Tuning a minibinder against a Brevibacillus DUF1885 protein

The target is a DUF1885 family protein from Brevibacillus, and the sequence used here may be just one domain of it. Its binding site combines a loop carrying aromatic side chains with a helix rich in polar and charged ones.

Target sequence: MNMQSAYVYLVDGSIASTVTLEDVKTFLQKYRKKTSKTGQQLDWNYTDASFPYHIEEPAEGKDTFFILKGKDQNLYKYVIIGVGTRLKDNQERAFIQVSIPDTATQNDKSKGNEYCRYLAREVKGELHLFNGRIQYFQPRKP

The starting binder is a helical miniprotein of 71 residues: GKLSEDEFIEKLKEKYPDKKEYKKYFTKENVQILASAFILPEEEFTEEYLRDSYKEEQVEAIKLMREVYLQ

Structure prediction before any mutation:
Amino acid sequence: MNMQSAYVYLVDGSIASTVTLEDVKTFLQKYRKKTSKTGQQLDWNYTDASFPYHIEEPAEGKDTFFILKGKDQNLYKYVIIGVGTRLKDNQERAFIQVSIPDTATQNDKSKGNEYCRYLAREVKGELHLFNGRIQYFQPRKP
Amino acid sequence: GKLSEDEFIEKLKEKYPDKKEYKKYFTKENVQILASAFILPEEEFTEEYLRDSYKEEQVEAIKLMREVYLQ
């Protein structure tokens, strides 16, 4: 099974040097609340539009990853979100990884892009997108 | 007031009668899938984000849906 992954690295200027799965779940809950407030012209469930997944935490992924499993499997299947560290530019850097398996849908990839950008903004990280582009969310000096 | 999904879709069809190639996206399913894109604040609703996240034909549909949403 092949996967496409995006990475949010915690770097100099990020809010912290480490990140846990619980931190990531907290950030995603903020995302759900934020998006539920922005859809005021529509009378339908905005949270399901922005976050159409249940969070599943299999035992083999304890402290390392969880699975976003689609509520409607015809539209959304799964996104995998994890945390780790790796050597980057001769420094050990914490990261958040958003992975889209080949068996997932294009809708899952679109949500993966939404979540990795949001997470990067939240941690002020260095985002390596699925297409290889890099975006920087660290604050700039005045 | 707020629009139901059916009302939103009917407004899309009414506003864009000549956009036949994008009418396939004017369904409840696609409106719900694309909603998080077309509801973004102005500073986040960028061509770059849309091209990174969606197929090119979906990007135009998202822009059309956003025009109705912002009315």

At the outset, the binder's first and third helices gather around target Leu42, Trp44 and Tyr46. Its fourth helix lies against the target helix bearing Ser110, Asn113 and Arg117, and reaches target Arg133. All structures and outcomes here are model predictions, so experiments might show something different. Each variant changes the binder and is compared with the running best.

Q: What happens with Lys55Leu, in the loop after the binder's fourth helix?

A: The modelled interface improves, and this becomes the running best. Lysine only grazes target Gln106, whereas leucine rests against it, plausibly because a branched hydrocarbon covers the glutamine's carbon stem better. The gain comes even though binder Tyr54 loses its hydrogen bond to target Glu114.

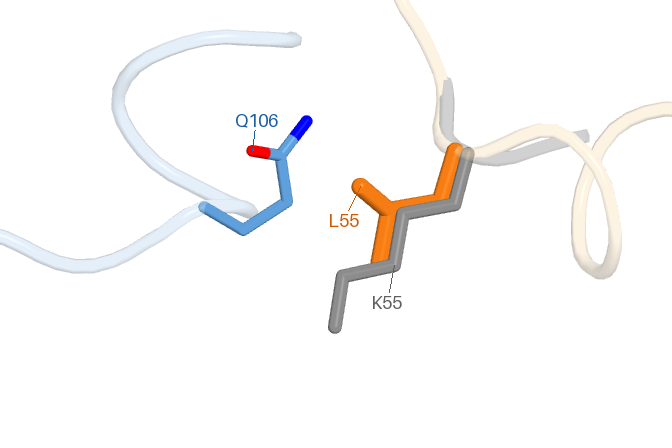
Lys55Leu beside target Gln106, with the old side chain in gray, the new one in orange and the target in blue. Each close-up shows one of several predicted models, with close polar atoms joined by dashes; the text counts only contacts that most of the models share.

Q: How does the design take Glu44Tyr, Tyr54Ser and Leu55Gln, all in loops?

A: The modelled interface deteriorates sharply, and the binder can no longer be placed reliably. In the running best, Tyr54 and Leu55 lie against target Ser110 and Gln106, while Glu44 skims target Arg121. Stripping hydrophobic bulk from positions 54 and 55 may hurt, but the changes cannot be judged separately.

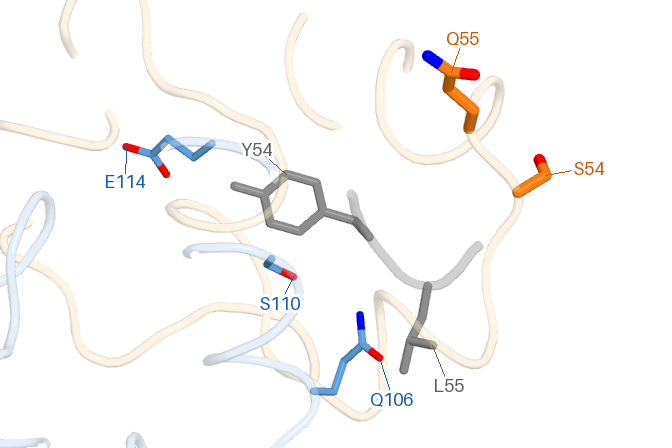
Tyr54Ser and Leu55Gln laid onto the earlier pose, with target Gln106, Ser110 and Glu114.

Q: What about Lys2Arg, Gln32Lys and Tyr49Trp together?

A: The modelled interface holds about level, so the running best stays. Near the binder's N-terminus, arginine keeps contact with target Gln41 and Asp43 but lets go of Gln40 and Leu42. On the fourth helix, tryptophan covers target Glu114 as well as Arg117, while position 32 still hardly reaches target Ala49. Gains and losses may cancel, or each may matter little.

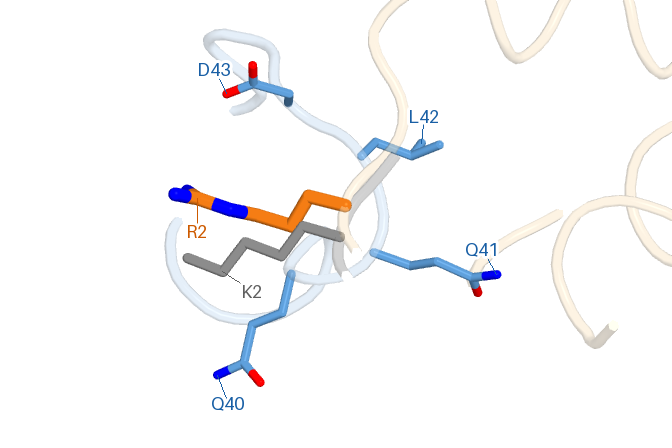
Lys2Arg next to target Gln40, Gln41, Leu42 and Asp43.

Q: What does Ser53Asn do in the fourth helix?

A: It makes the modelled interface deteriorate severely, leaving no dependable binding pose. The serine sits close against the target helix, with its backbone hydrogen-bonded to target Ser110. Asparagine has the same backbone to offer, so a likely explanation is that its larger side chain lacks room.

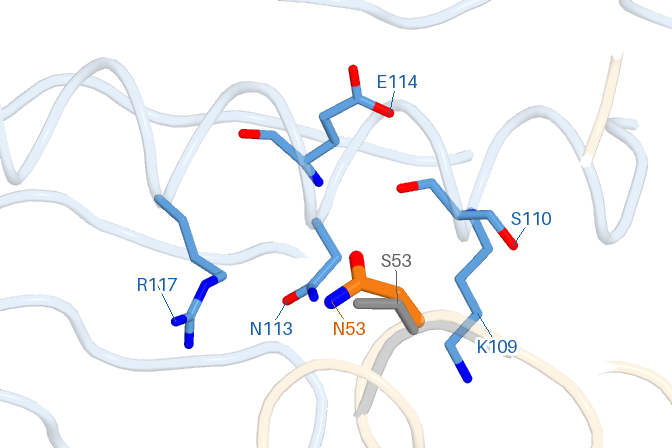
Ser53Asn laid onto the earlier pose, among target Lys109, Ser110, Asn113, Glu114 and Arg117.

Q: How do Glu5Leu, Ala37Gly and Leu55Gly fare?

A: The modelled interface deteriorates. Leucine at binder position 5 leans on target Trp44 as glutamate does, and position 37 has no lasting target contact either way. Glycine at 55 gives up the contact with target Gln106. That loss could contribute, as could a flexible glycine within the third helix.

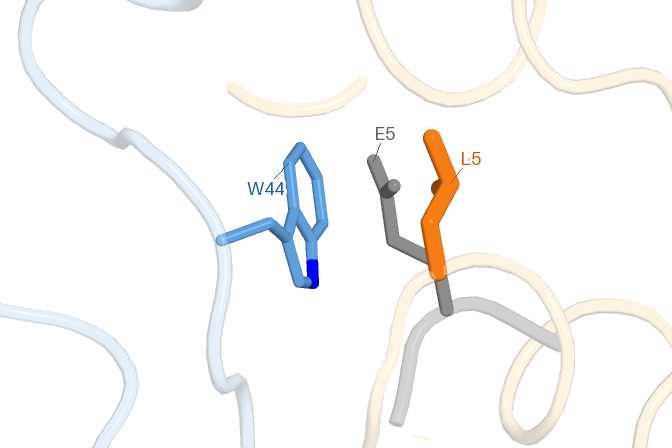
Glu5Leu beside target Trp44.

Q: And Leu55Glu on its own?

A: The modelled interface is essentially unchanged, and leucine stays. Glutamate lies against target Gln106 too, suggesting that this contact does not require a hydrophobic residue. Length alone seems insufficient, since the original lysine makes little of it.

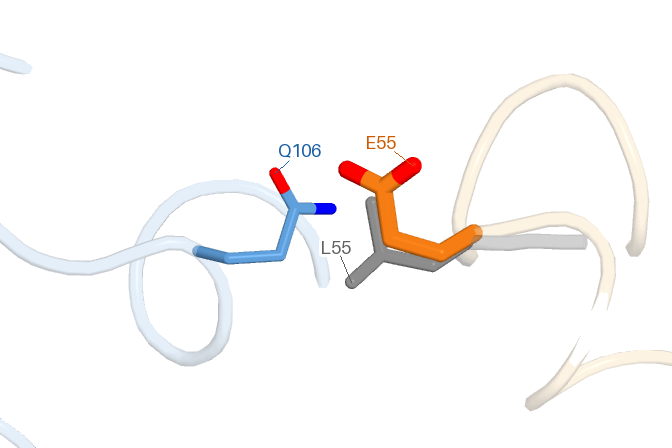
Leu55Glu beside target Gln106.

Q: What comes of Gln32Leu, in the third helix?

A: The modelled interface improves, and Leu32 joins Leu55 in the running best. Where glutamine merely brushes target Ala49, leucine settles against both Ala49 and Trp44. A nonpolar side chain suits their methyl group and indole ring. This apparently outweighs the loss of binder Lys2's contact with target Leu42 and of a backbone hydrogen bond between binder Leu3 and target Asp43.

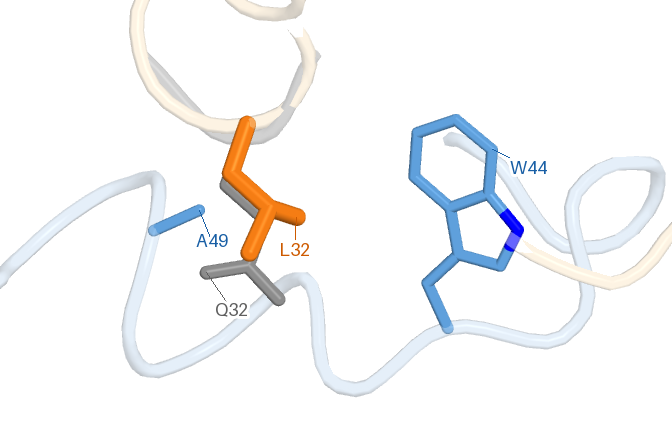
Gln32Leu with target Trp44 and Ala49.

Q: What is the effect of Phe8Gln, in the first helix?

A: The modelled interface deteriorates drastically, and the binder's placement becomes uncertain. In the running best, the phenylalanine ring meets target Trp44. A polar amide is probably a poor replacement in that hydrophobic cluster, and it may also unsettle the binder's own fold.

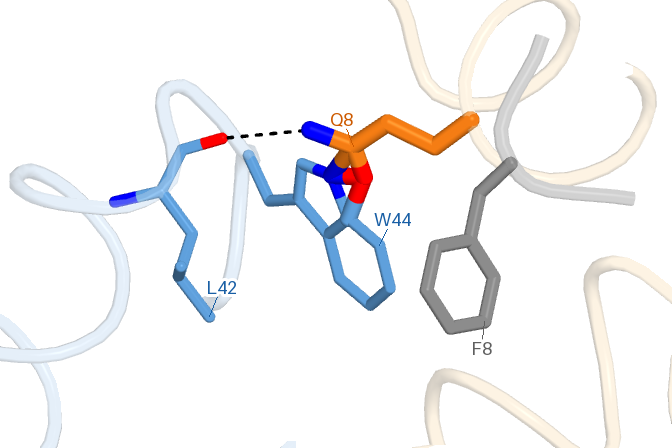
Phe8Gln with target Leu42 and Trp44.

Q: What happens with Leu3Asn, near the N-terminus?

A: The modelled interface stays about the same, and the change is not kept. Either residue hydrogen-bonds to target Trp44 through its backbone, which may explain the tolerance. Elsewhere, binder Glu5 gains a hydrogen bond to the backbone of target Asn45, while binder Ile33 and Ile39 part from target Asn107 and Thr38.

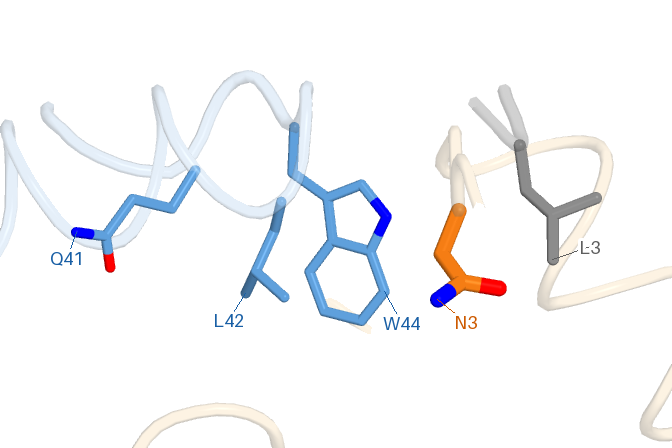
Leu3Asn near target Gln41, Leu42 and Trp44.

Q: How does the combination of Ala35Glu, Glu44Lys and Tyr49Ile turn out?

A: The modelled interface deteriorates greatly, with no trustworthy pose to inspect. Beforehand, binder Ala35 nestles against target Tyr46, Tyr49 lies along target Arg117, and Glu44 is just within reach of target Arg121. A charge in a tight nonpolar spot, a lost aromatic ring and a lysine near arginine are all possible causes.

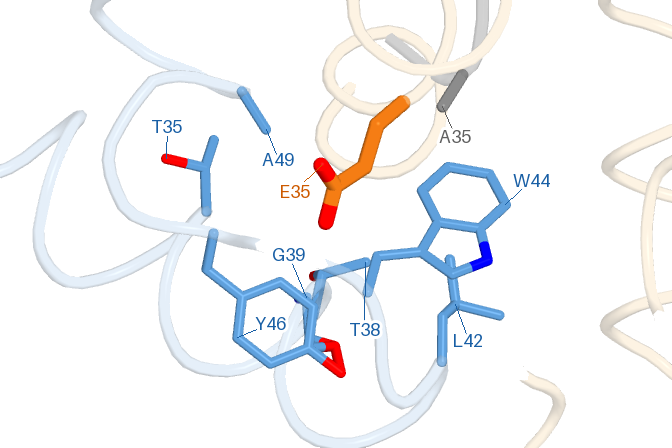
Ala35Glu among target residues including Thr38, Leu42, Trp44 and Tyr46.

Q: What about Glu5Leu, Leu32Gln and Leu55Gly?

A: Here the modelled interface deteriorates steeply. Binder positions 5 and 32 still touch target Trp44, but Gln32 loses target Ala49 and Gly55 loses target Gln106. Removing both leucines that helped earlier is a reasonable explanation. A new salt bridge from binder Glu44 to target Arg121 and a restored hydrogen bond from binder Tyr54 to target Glu114 do not compensate.

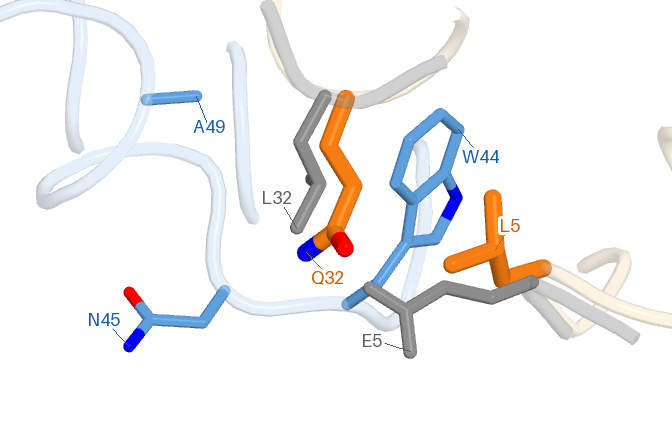
Leu32Gln and Glu5Leu with target Trp44, Asn45 and Ala49.

Q: What do Lys23Gln, Glu29Thr and Ile39Leu do together?

A: The modelled interface improves, and all three enter the running best. On the third helix, Leu39 keeps target Tyr46 and trades target Thr38 for the more hydrophobic Leu42. Thr29 still meets target Leu75, but without a negative charge near target Asp72. Position 23, on the second helix, makes no persistent contact. Better packing and less repulsion are both plausible, though neither is tested alone.

Neighboring contacts shift too. Binder Glu5 and Leu32 pick up target Asn45, Leu32 leaves target Ala49, and binder Lys2 replaces Tyr69 in touching target Leu42.

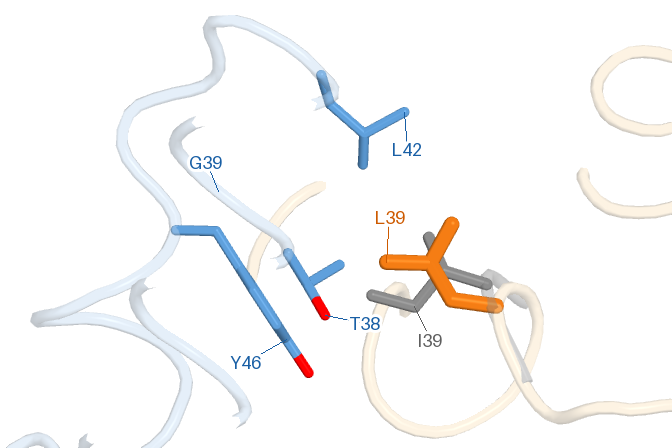
Ile39Leu with target Thr38, Gly39, Leu42 and Tyr46.

Q: How does Phe8Tyr compare?

A: The modelled interface deteriorates. The ring still meets target Trp44, but binder Leu3 loses its backbone hydrogen bond to that residue, and binder Glu5 and Leu32 lose target Asn45. New contacts from binder Lys2 and Leu32 do not make up the difference. As with glutamine, polarity seems unwelcome here, and the added hydroxyl may nudge the surrounding residues apart.

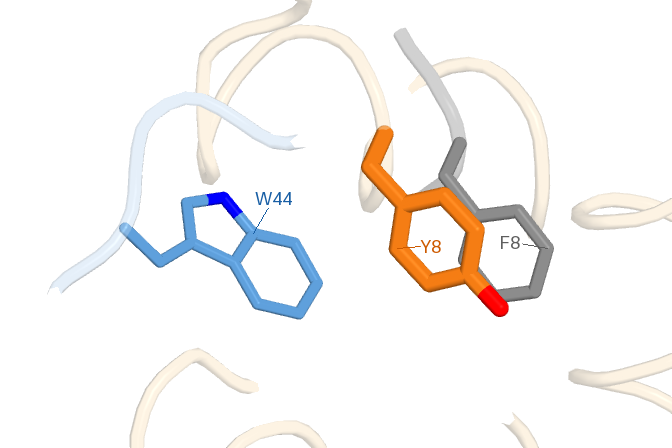
Phe8Tyr beside target Trp44.

Q: What follows from Lys2Phe, Ala35Leu and Leu40Asp?

A: The modelled interface deteriorates badly, and no reliable complex emerges. In the running best, Lys2 touches target Leu42, Ala35 touches target Tyr46, and Leu40 glances off target Arg117. Both variants that enlarge Ala35 lose their pose, which hints at limited space, but both carry other changes.

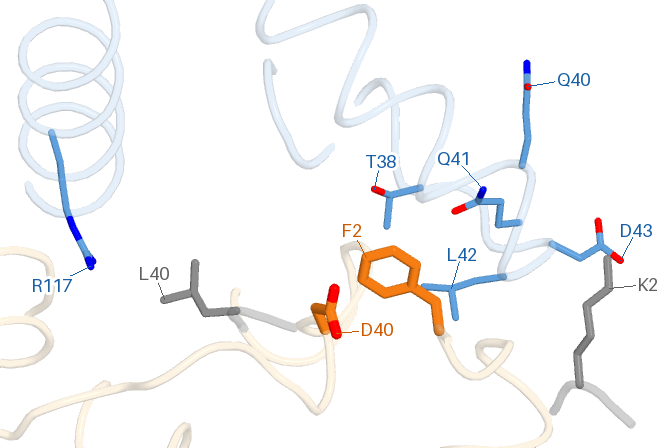
Lys2Phe and Leu40Asp laid onto the earlier pose, with target residues including Gln41, Leu42, Asp43 and Arg117.

Q: What does Asp52Gly do in the fourth helix?

A: The modelled interface deteriorates by a wide margin. Aspartate forms a salt bridge with target Arg133 and a hydrogen bond with target Asn131, and glycine retains only the backbone hydrogen bond to target Asn113. The carboxylate therefore looks like an anchor, although glycine may also weaken the helix. Binder Glu5 and Leu32 lose target Asn45 as well.

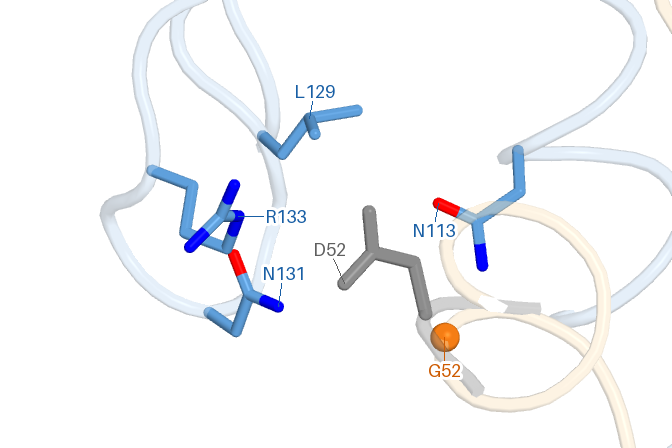
Asp52Gly with target Asn113, Leu129, Asn131 and Arg133.

Q: How about Glu5Leu, Phe38Val and Leu55Gly?

A: With these, the modelled interface deteriorates. Binder Leu5 stays on target Trp44 but cannot make glutamate's hydrogen bond to the backbone of target Asn45. On the third helix, Val38 falls short of target Trp44, and Gly55 retains only a trace of contact with target Gln106. Every variant pairing Glu5Leu with Leu55Gly has lost ground, though their separate shares are unknown.

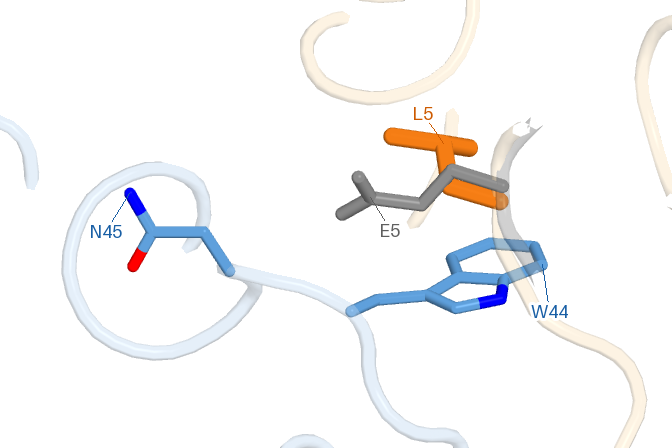
Glu5Leu with target Trp44 and Asn45.

Q: What happens with Glu44Ile, in the loop before the fourth helix?

A: The modelled interface deteriorates sharply. Though only a marginal contact in earlier running bests, binder Glu44 now forms a salt bridge with target Arg121 and a backbone hydrogen bond to target Arg117. Isoleucine keeps neither, and binder contacts with target Asn45 and Leu42 also slip. An acid probably helps hold this loop against the arginines.

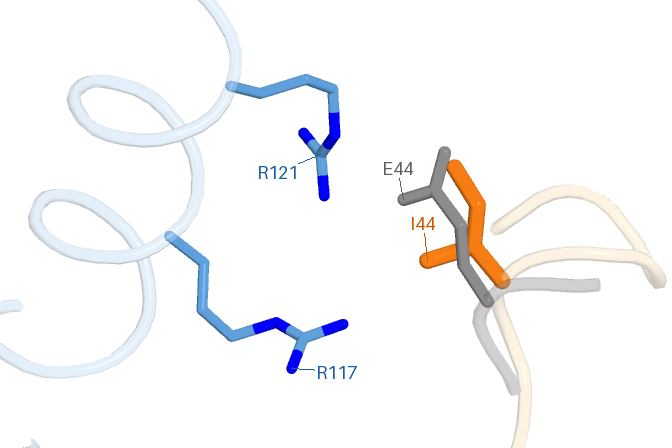
Glu44Ile with target Arg117 and Arg121.

Q: What is the result of Phe38Val, Glu42Ser and Glu56Lys?

A: The modelled interface holds roughly steady, and the running best stands. Binder positions 42 and 56 make no lasting contact before or after. Val38 again loses target Trp44, but binder Ala35 and Leu39 now touch it, perhaps filling in for the missing ring.

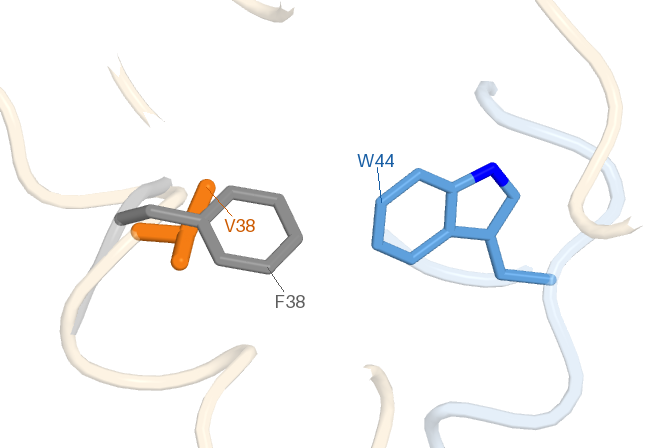
Phe38Val beside target Trp44.

Q: How does Leu3Lys fare?

A: The modelled interface deteriorates. The backbone hydrogen bond to target Trp44 survives, as it does with asparagine, so the contacts do not explain this result.

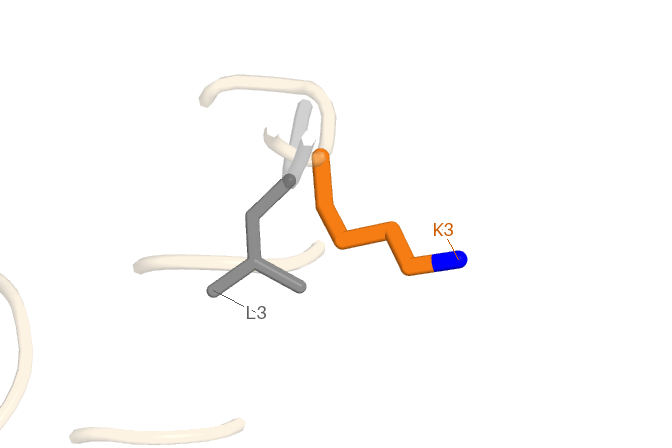
Leu3Lys, with no target residue near enough to be drawn.

The best design overall carries Lys23Gln, Glu29Thr, Gln32Leu, Ile39Leu and Lys55Leu. Its modelled interface improves greatly on the starting one, and its pose is predicted with confidence.

Final sequence: GKLSEDEFIEKLKEKYPDKKEYQKYFTKTNVLILASAFLLPEEEFTEEYLRDSYLEEQVEAIKLMREVYLQ

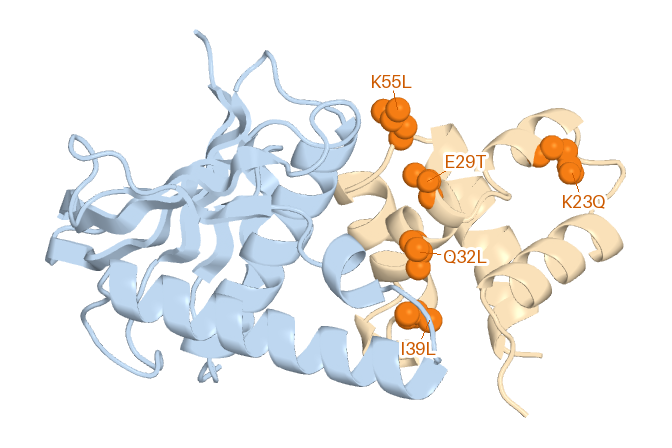
The final complex, with the target in pale blue, the binder in pale orange and the side chains that differ from the start as orange spheres.

So what does this target want from a binder? Around target Leu42, Trp44 and Tyr46, the predictions favor a close hydrophobic fit. That means phenylalanine at binder position 8 rather than glutamine or tyrosine, and leucine rather than glutamine at 32. Binder Val31, Ala35, Phe38 and Leu39 complete the cluster, though Phe38 is replaceable in at least one combination. Leu39 and an uncharged residue at 29, near target Asp72, are supported only as part of a joint change.

On the polar side, the predictions favor acids facing arginines: binder Asp52 with target Arg133, and binder Glu44 with target Arg121. They also favor a small serine at binder position 53, and a side chain at 55, such as leucine or glutamate, that can lie against target Gln106. Binder Ser36 links the two regions through hydrogen bonds to target Tyr46, Lys111 and Glu114, although no variant tests it.

The predictions argue against removing either acid, adding polarity at binder position 8, enlarging Ser53 or putting lysine at 3. Less certainly, since the evidence comes from combined changes, they also disfavor bulk at 35 and glycine at 55.